Side-chain replacements in a minibinder for a Uma2 family endonuclease

The target was a bacterial Uma2 family endonuclease (restriction endonuclease fold), or possibly one domain of it.

Target sequence: MIHREETVLQDWDLTQIINGKEIMSPSPKSYHQKISKRIHRILDGYVEKENLGEIYNAPLDVILEEDINRVQPDLIFISKENADIVKDWIRGVPDLLVEIVSKSSFHLDTIEKKELYEKYSVKEYWIVLPEYATVEIYSLDGNQYKLFSTATDDQVVKSKLLNGLSFSVAPLFE

Starting binder sequence: MSKEEIDGIAFLMLEIAKKAPKEQRQKIMEAVAEFLLNPSKDPYKQAIKIMQAYLPDNPEIAEEFRRELEELRKALQ

Predicted structure:
């Protein structure tokens, strides 16, 4: 190898690939990271208490299909029964994914990724919309997503997959 | 009907939801989520019906939505 830095640069490739197309995203803002931390605490607290599996956060590759669909969801739940997909990266289909939407990612998260996660049968998908103080939870009904729970402002949202997990959404957006 | 139209219409409805009274905002947000799951053959008409149902007492906001929706339709033709 002429230059070792080329290999290191490939290992730092944080691009996503959606249906074979590379997607570049800007670094998230501090508010995004604050919301992510709050959601992480809620998820990890419940999952650990109930001994259900593991929570991971971006940056981390989820490889749904090698070279075709590679994503970096904001938060990832993998059940104990599904632990075999956890390698150096995640290679397979997580049980629950969370995306925290920015204005620049609206189409990606609300349409493209929703369709992608439905296609690969991700059991539950959370779309978090900070600009609208809203959380939407989609759950598979057969092979199609249905809106299972949604909450805006001081309302409470409920998970189907994590049965017994519910929380008011307003504190996420403070 | 293109994904760009569906996305643009949904974005306009969400921006109007920010201006809606609090109790209507929640209903509009849910309606937009369902719109994105199941857009009709005429998504512009569908969006107008959604806003009419949830903003009956806010004619200024409803008229703003109608104007912005027409501009979107023109821009995408």

All structures and outcomes here came from computation, and no binding was measured.

The first mutant, E15K/K22N, was far inferior to the starting design by the score. In the binder's first helix, Glu15 had hydrogen-bonded to target Tyr132 while lying near the like-charged Glu131. In its second helix, Lys22 had formed a salt bridge with target Asp154. Lysine at 15 might have eased the repulsion, while asparagine at 22 gave up a complementary charge. The mutant could not be placed reliably on the target, and the loss could not be assigned to either replacement. The starting design remained the current lead.

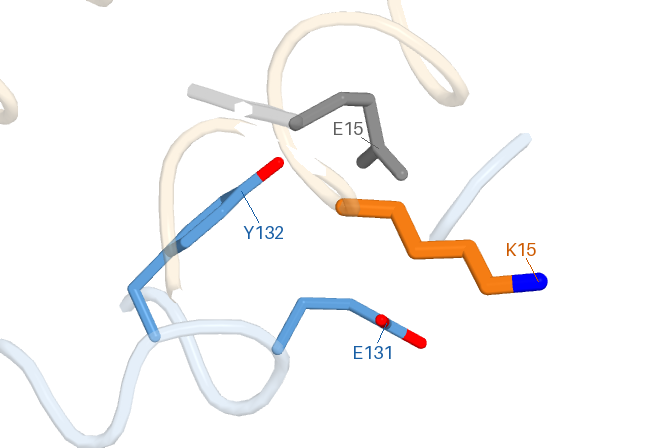
Binder replacement E15K beside target Glu131 and Tyr132, with the old side chain in gray, the new one in orange and target residues in blue. Throughout, dashed lines are the polar contacts of just the one model drawn; a bond that most other predictions lack is treated as absent in the text.

K18M scored about level with the current lead and was not kept. Binder Lys18, in the first helix, had paired with target Glu131 and rested against Tyr132. Methionine preserved only the contact with the ring. Elsewhere, binder Lys3 lost its salt bridge to target Glu115, and binder Asp7 gained a hydrogen bond to target His107, among other shifts. The charge at 18 appeared dispensable here.

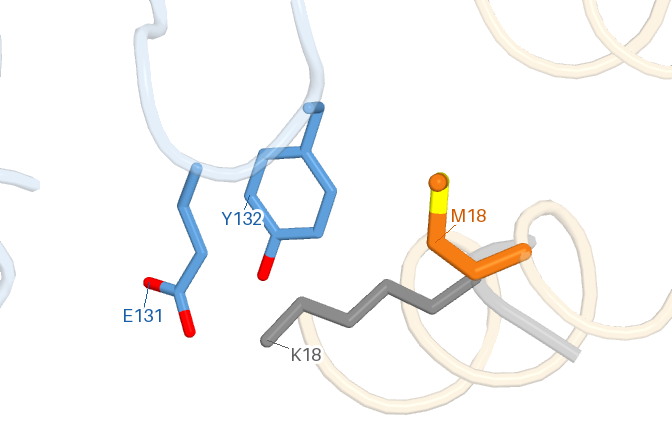
K18M with target Glu131 and Tyr132.

The double replacement F11I/L14W in the first helix was inferior by the score. Binder Phe11 had touched target Lys103, whereas isoleucine met Phe106. Binder Leu14 had lain against target Phe106 and Tyr132, and tryptophan kept both while also reaching Leu129. The large indole may have fitted poorly beside the two aromatic rings, although its effect could not be separated from that of Ile11.

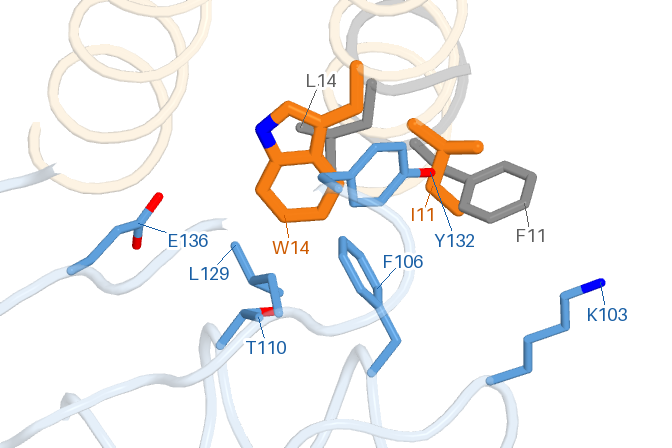
F11I/L14W with target Lys103, Phe106, Leu129 and Tyr132.

With L14H alone, the binder was far inferior to the current lead. Leucine's contacts with target Phe106 and Tyr132 gave way to a model with no dependable placement. A polar imidazole is costly to bury without hydrogen-bond partners, so this aromatic patch probably called for a hydrophobic side chain.

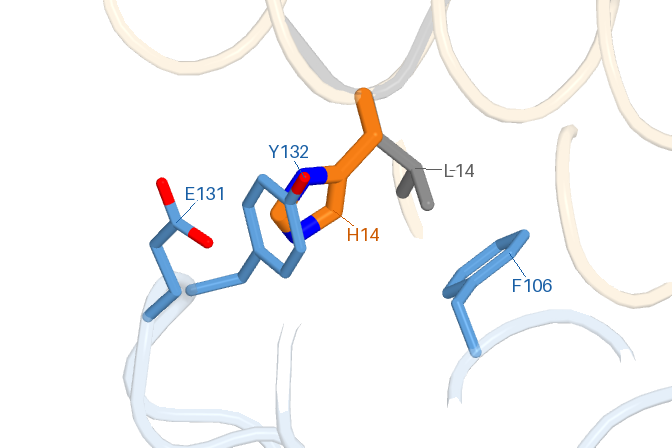
L14H laid onto the earlier design's pose, near target Phe106, Glu131 and Tyr132.

E30K, in the second helix, proved superior by the score and became the current lead. Both glutamate and lysine lay against target Thr150, so the local contact did not explain the gain. Nearby, binder Gln26 acquired a hydrogen bond to target Asp154 and binder Ala33 met target Glu136, while binder Phe11 left target Lys103. A positive charge may have suited this acidic region in this particular sequence, but Lys30 formed no salt bridge.

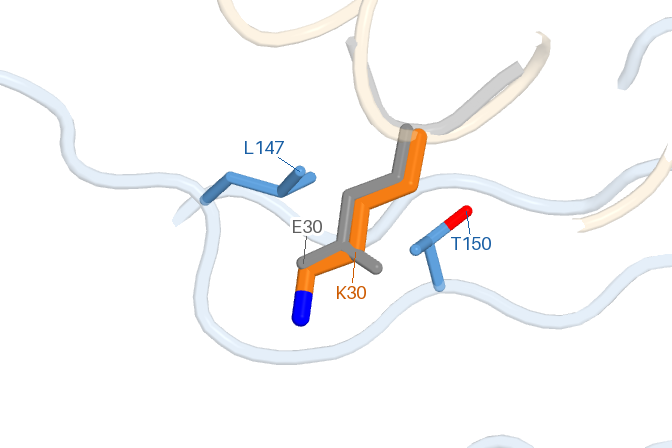
E30K with target Leu147 and Thr150.

Against this new lead, L14N/Q26R was far inferior. Binder Leu14 had contacted target Phe106 and Tyr132. Binder Gln26, in the second helix, had touched target Thr152 and Gln155 and hydrogen-bonded to the Thr152 backbone and to Asp154. The mutant's position was too uncertain to reveal new contacts. A penalty for polar asparagine at 14 would agree with the histidine result, though arginine at 26 could also have contributed.

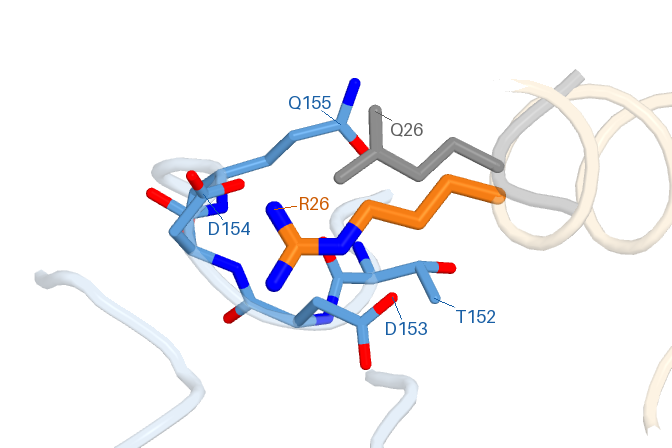
Q26R laid onto the earlier design's pose, near target Thr152, Asp153, Asp154 and Gln155.

The score for K3Q/M29G was also far inferior to that of the current lead. Binder Lys3, early in the first helix, had formed a salt bridge with target Glu115, and binder Met29, in the second, had covered target Tyr132 and Thr134. No trustworthy complex emerged for the mutant. Glycine removes side-chain packing and tends to destabilize helices, and K18M had lost the Lys3 bridge without evident cost. M29G was therefore the likelier cause, though it was not tested alone.

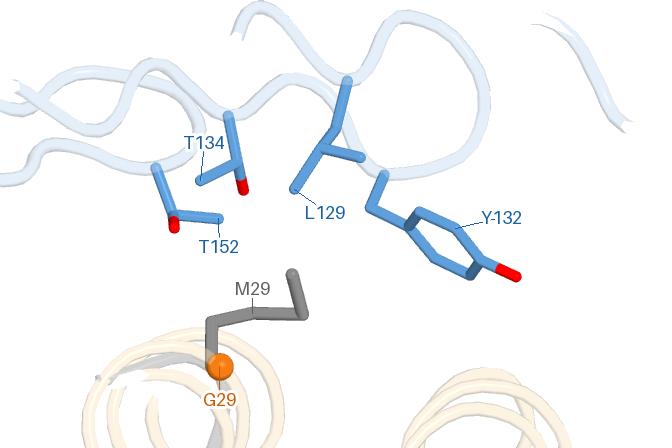
M29G laid onto the earlier design's pose, near target Leu129, Tyr132, Thr134 and Thr152.

A single replacement, R25A, gave a mutant far inferior by the score. From the second helix, binder Arg25 had linked two target loops through a hydrogen bond to the Tyr132 backbone and a salt bridge with Asp153. Alanine's side chain could supply neither, and the prediction no longer settled on a clear binding mode. Arginine's reach and polar tip probably helped to position this helix.

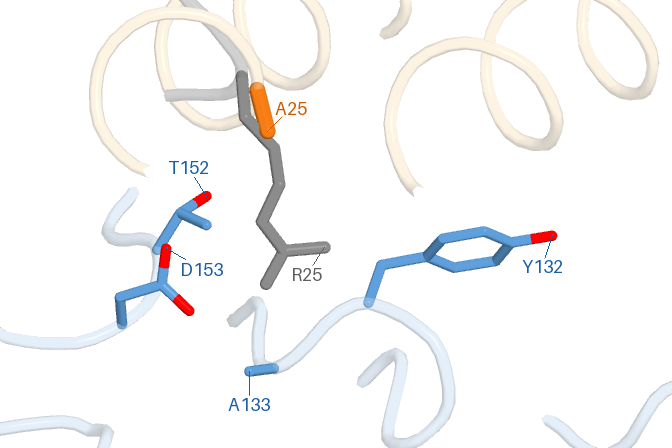
R25A laid onto the earlier design's pose, near target Tyr132, Ala133, Thr152 and Asp153.

Q26N left the score essentially unchanged and was set aside. The shorter amide lacked glutamine's hydrogen bond to target Asp154, but still bonded to Thr152 and touched Ala151, Thr152 and Gln155. Binder Ala33 and Glu34 lost their respective contacts with target Glu136 and Leu147. The target loop seemed able to accommodate either amide.

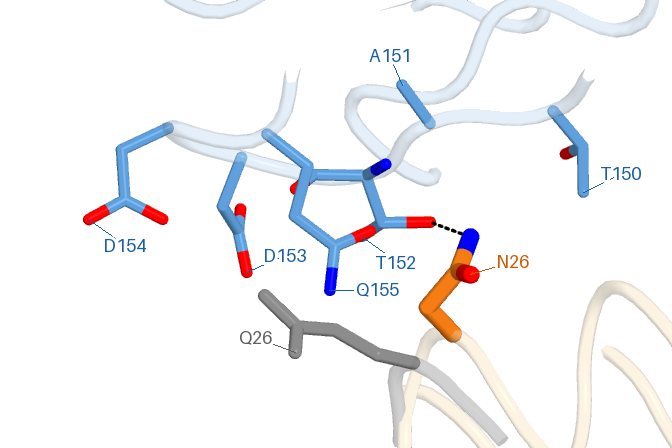
Q26N with target residues Thr150 through Gln155.

L14M was superior to the current lead and was carried forward alongside E30K. Methionine retained leucine's contacts with target Phe106 and Tyr132 and extended to Leu129. Binder Phe11 also settled against target Phe106, and binder Glu15 against target Tyr132. Tryptophan had reached Leu129 too, in an inferior mutant, so that contact was no guarantee of a gain. More plausibly, a flexible, unbranched hydrophobic chain adapted well to the space beside the rings.

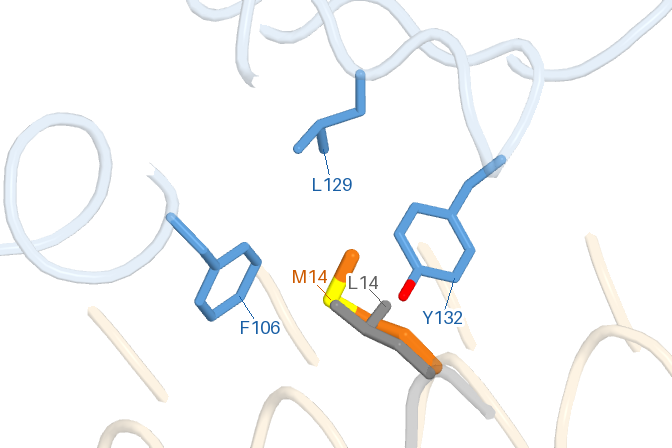
L14M with target Phe106, Leu129 and Tyr132.

Next came D7S/F11L, which was superior by the score and took over as the current lead. In the first helix, binder Asp7 had touched target Phe106, His107 and Ile111. Serine kept the first two and hydrogen-bonded to His107. Leucine at 11 maintained phenylalanine's contact with target Phe106, which binder Ala10 now joined, while binder Leu36 parted from target Ile111. Smaller, uncharged side chains may have let the helix sit more comfortably around Phe106, but neither replacement could be credited separately.

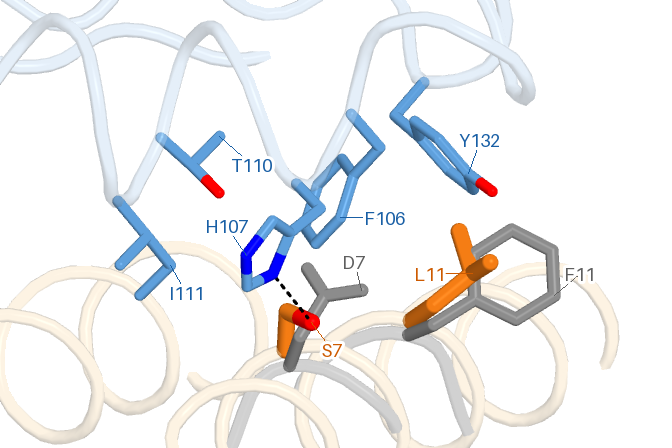
D7S/F11L with target Phe106, His107, Thr110, Ile111 and Tyr132.

E34L made no appreciable difference to the score, so the current lead stood. At this second-helix position, both glutamate and leucine leaned on target Leu147. Matching a hydrophobic neighbor with a hydrophobic side chain brought no new partner and no evident benefit.

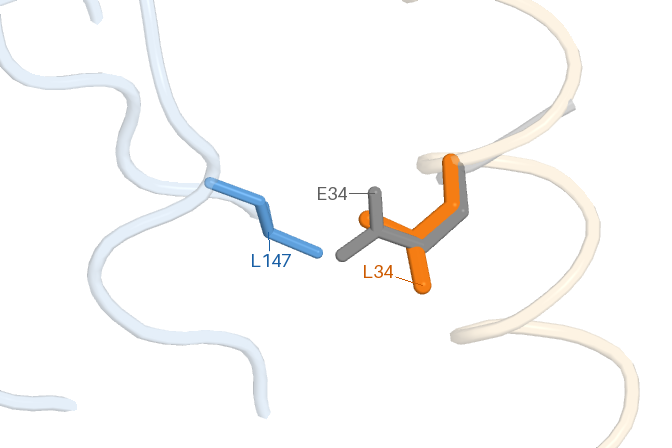
E34L with target Leu147.

K18I/L37Y came out inferior to the current lead. Isoleucine at 18 kept lysine's contact with target Tyr132 but lost Glu131. In the second helix, binder Leu37 had nestled among target Lys114, Tyr138, Tyr145, Lys146 and Leu147, of which tyrosine retained only Tyr138 and Lys146. Binder Glu34 also lost target Leu147, although binder Met29 gained target Thr152 and the backbone of binder Leu36 bonded to target Lys114. Since K18M had tolerated loss of the charge, a poor fit of tyrosine seemed likely, but branched isoleucine could not be excluded as a cause.

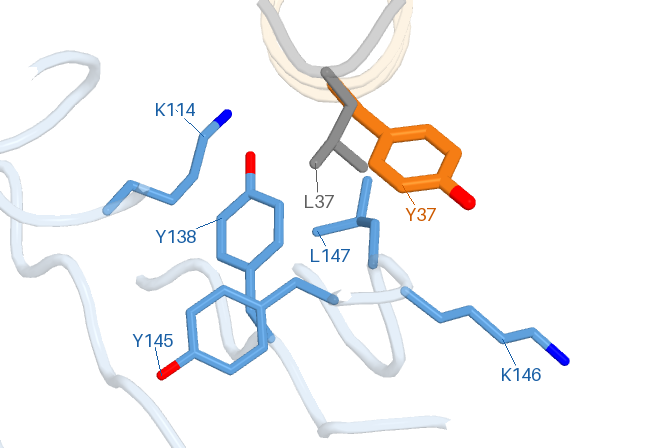
L37Y with target Lys114, Tyr138, Tyr145, Lys146 and Leu147.

By the score, Q26H/E34L was on a par with the current lead and was not adopted. Histidine at 26 exchanged glutamine's hydrogen bonds to the target's Thr152 backbone and Asp154 for one to Gln155, and lay against Thr150 and Gln155. Binder Leu34 touched target Leu147 as glutamate had. The salt bridge between binder Arg25 and target Asp153 disappeared.

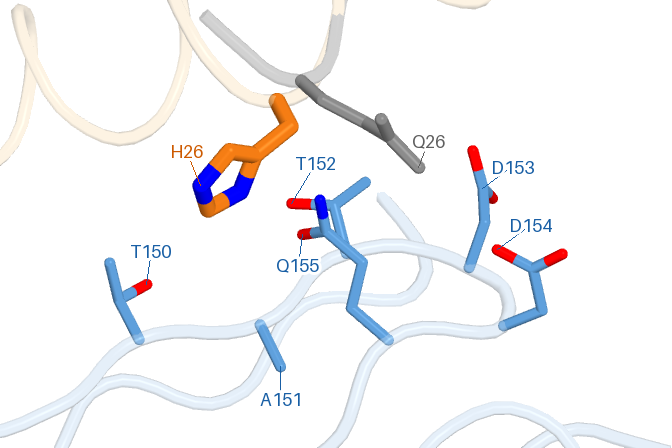
Q26H from the double mutant, with target residues Thr150 through Gln155.

Q26H by itself likewise matched the current lead without displacing it. Histidine made the same contacts as in the double mutant, and binder Met14 regained a contact with target Leu129 that the lead had lost. Binder Arg25 again gave up its bridge to target Asp153, suggesting that the large penalty for R25A involved more than this charge pair.

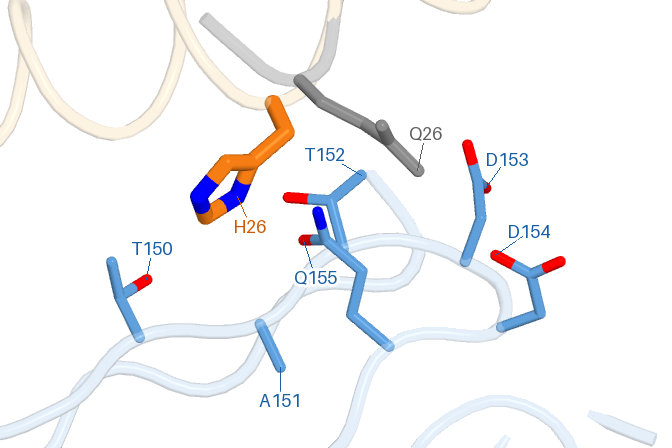
Q26H alone, with target residues Thr150 through Gln155.

Q26H/K30E was neither clearly superior nor clearly inferior, and the current lead was retained. Histidine again hydrogen-bonded to target Gln155 in place of glutamine's partners, here touching Thr152 as well as Thr150. The restored binder Glu30 rested on target Thr150 just as lysine had. The earlier advantage of lysine may have depended on glutamine at 26, whose bond to target Asp154 had appeared with E30K.

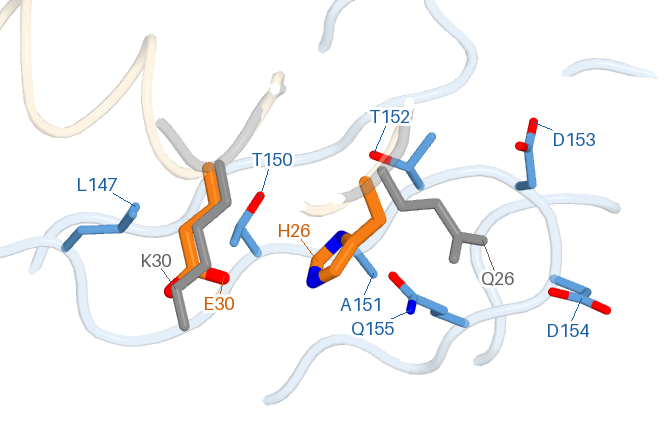
Q26H/K30E with target Leu147 and residues Thr150 through Gln155.

The best design overall carried D7S/F11L/L14M/E30K. It was far superior to the start by the score, and its interface was predicted with confidence.

Final binder sequence: MSKEEISGIALLMMEIAKKAPKEQRQKIMKAVAEFLLNPSKDPYKQAIKIMQAYLPDNPEIAEEFRRELEELRKALQ

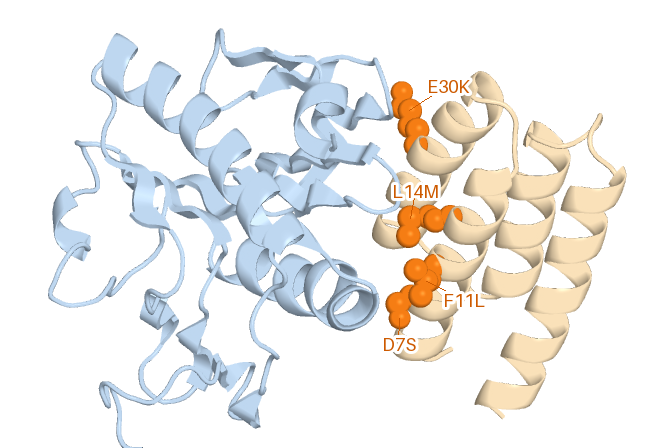
The whole final complex, with the target in pale blue, the binder in pale orange and side chains that differ from the start as orange spheres.

The predictions favored a binder whose first helix covered target Phe106 and Tyr132 with moderately sized hydrophobic side chains. Methionine served best at binder position 14 and leucine was workable, while mutants with histidine, asparagine or tryptophan there fared worse. Serine at 7, bonded to target His107, and leucine at 11 were favored as a pair.

On the binder's second helix, the predictions most clearly favored keeping Arg25. Evidence from double mutants also supported Met29 against target Tyr132 and Thr134, and Leu37 in the patch around target Tyr138, making glycine at 29 and tyrosine at 37 choices to avoid. Position 26 accepted glutamine, asparagine or histidine, each hydrogen-bonding to the target's Thr152 to Gln155 stretch, and lysine at 30 helped when Gln26 was present.

Binder Lys3 and Lys22 kept salt bridges to target Glu115 and Asp154, though their individual worth was not isolated. Methionine at 18 and leucine at 34 made little difference. Overall, predicted binding benefited from well-fitted hydrophobic packing bordered by polar contacts, and extra bulk or hydrophobicity alone was not enough.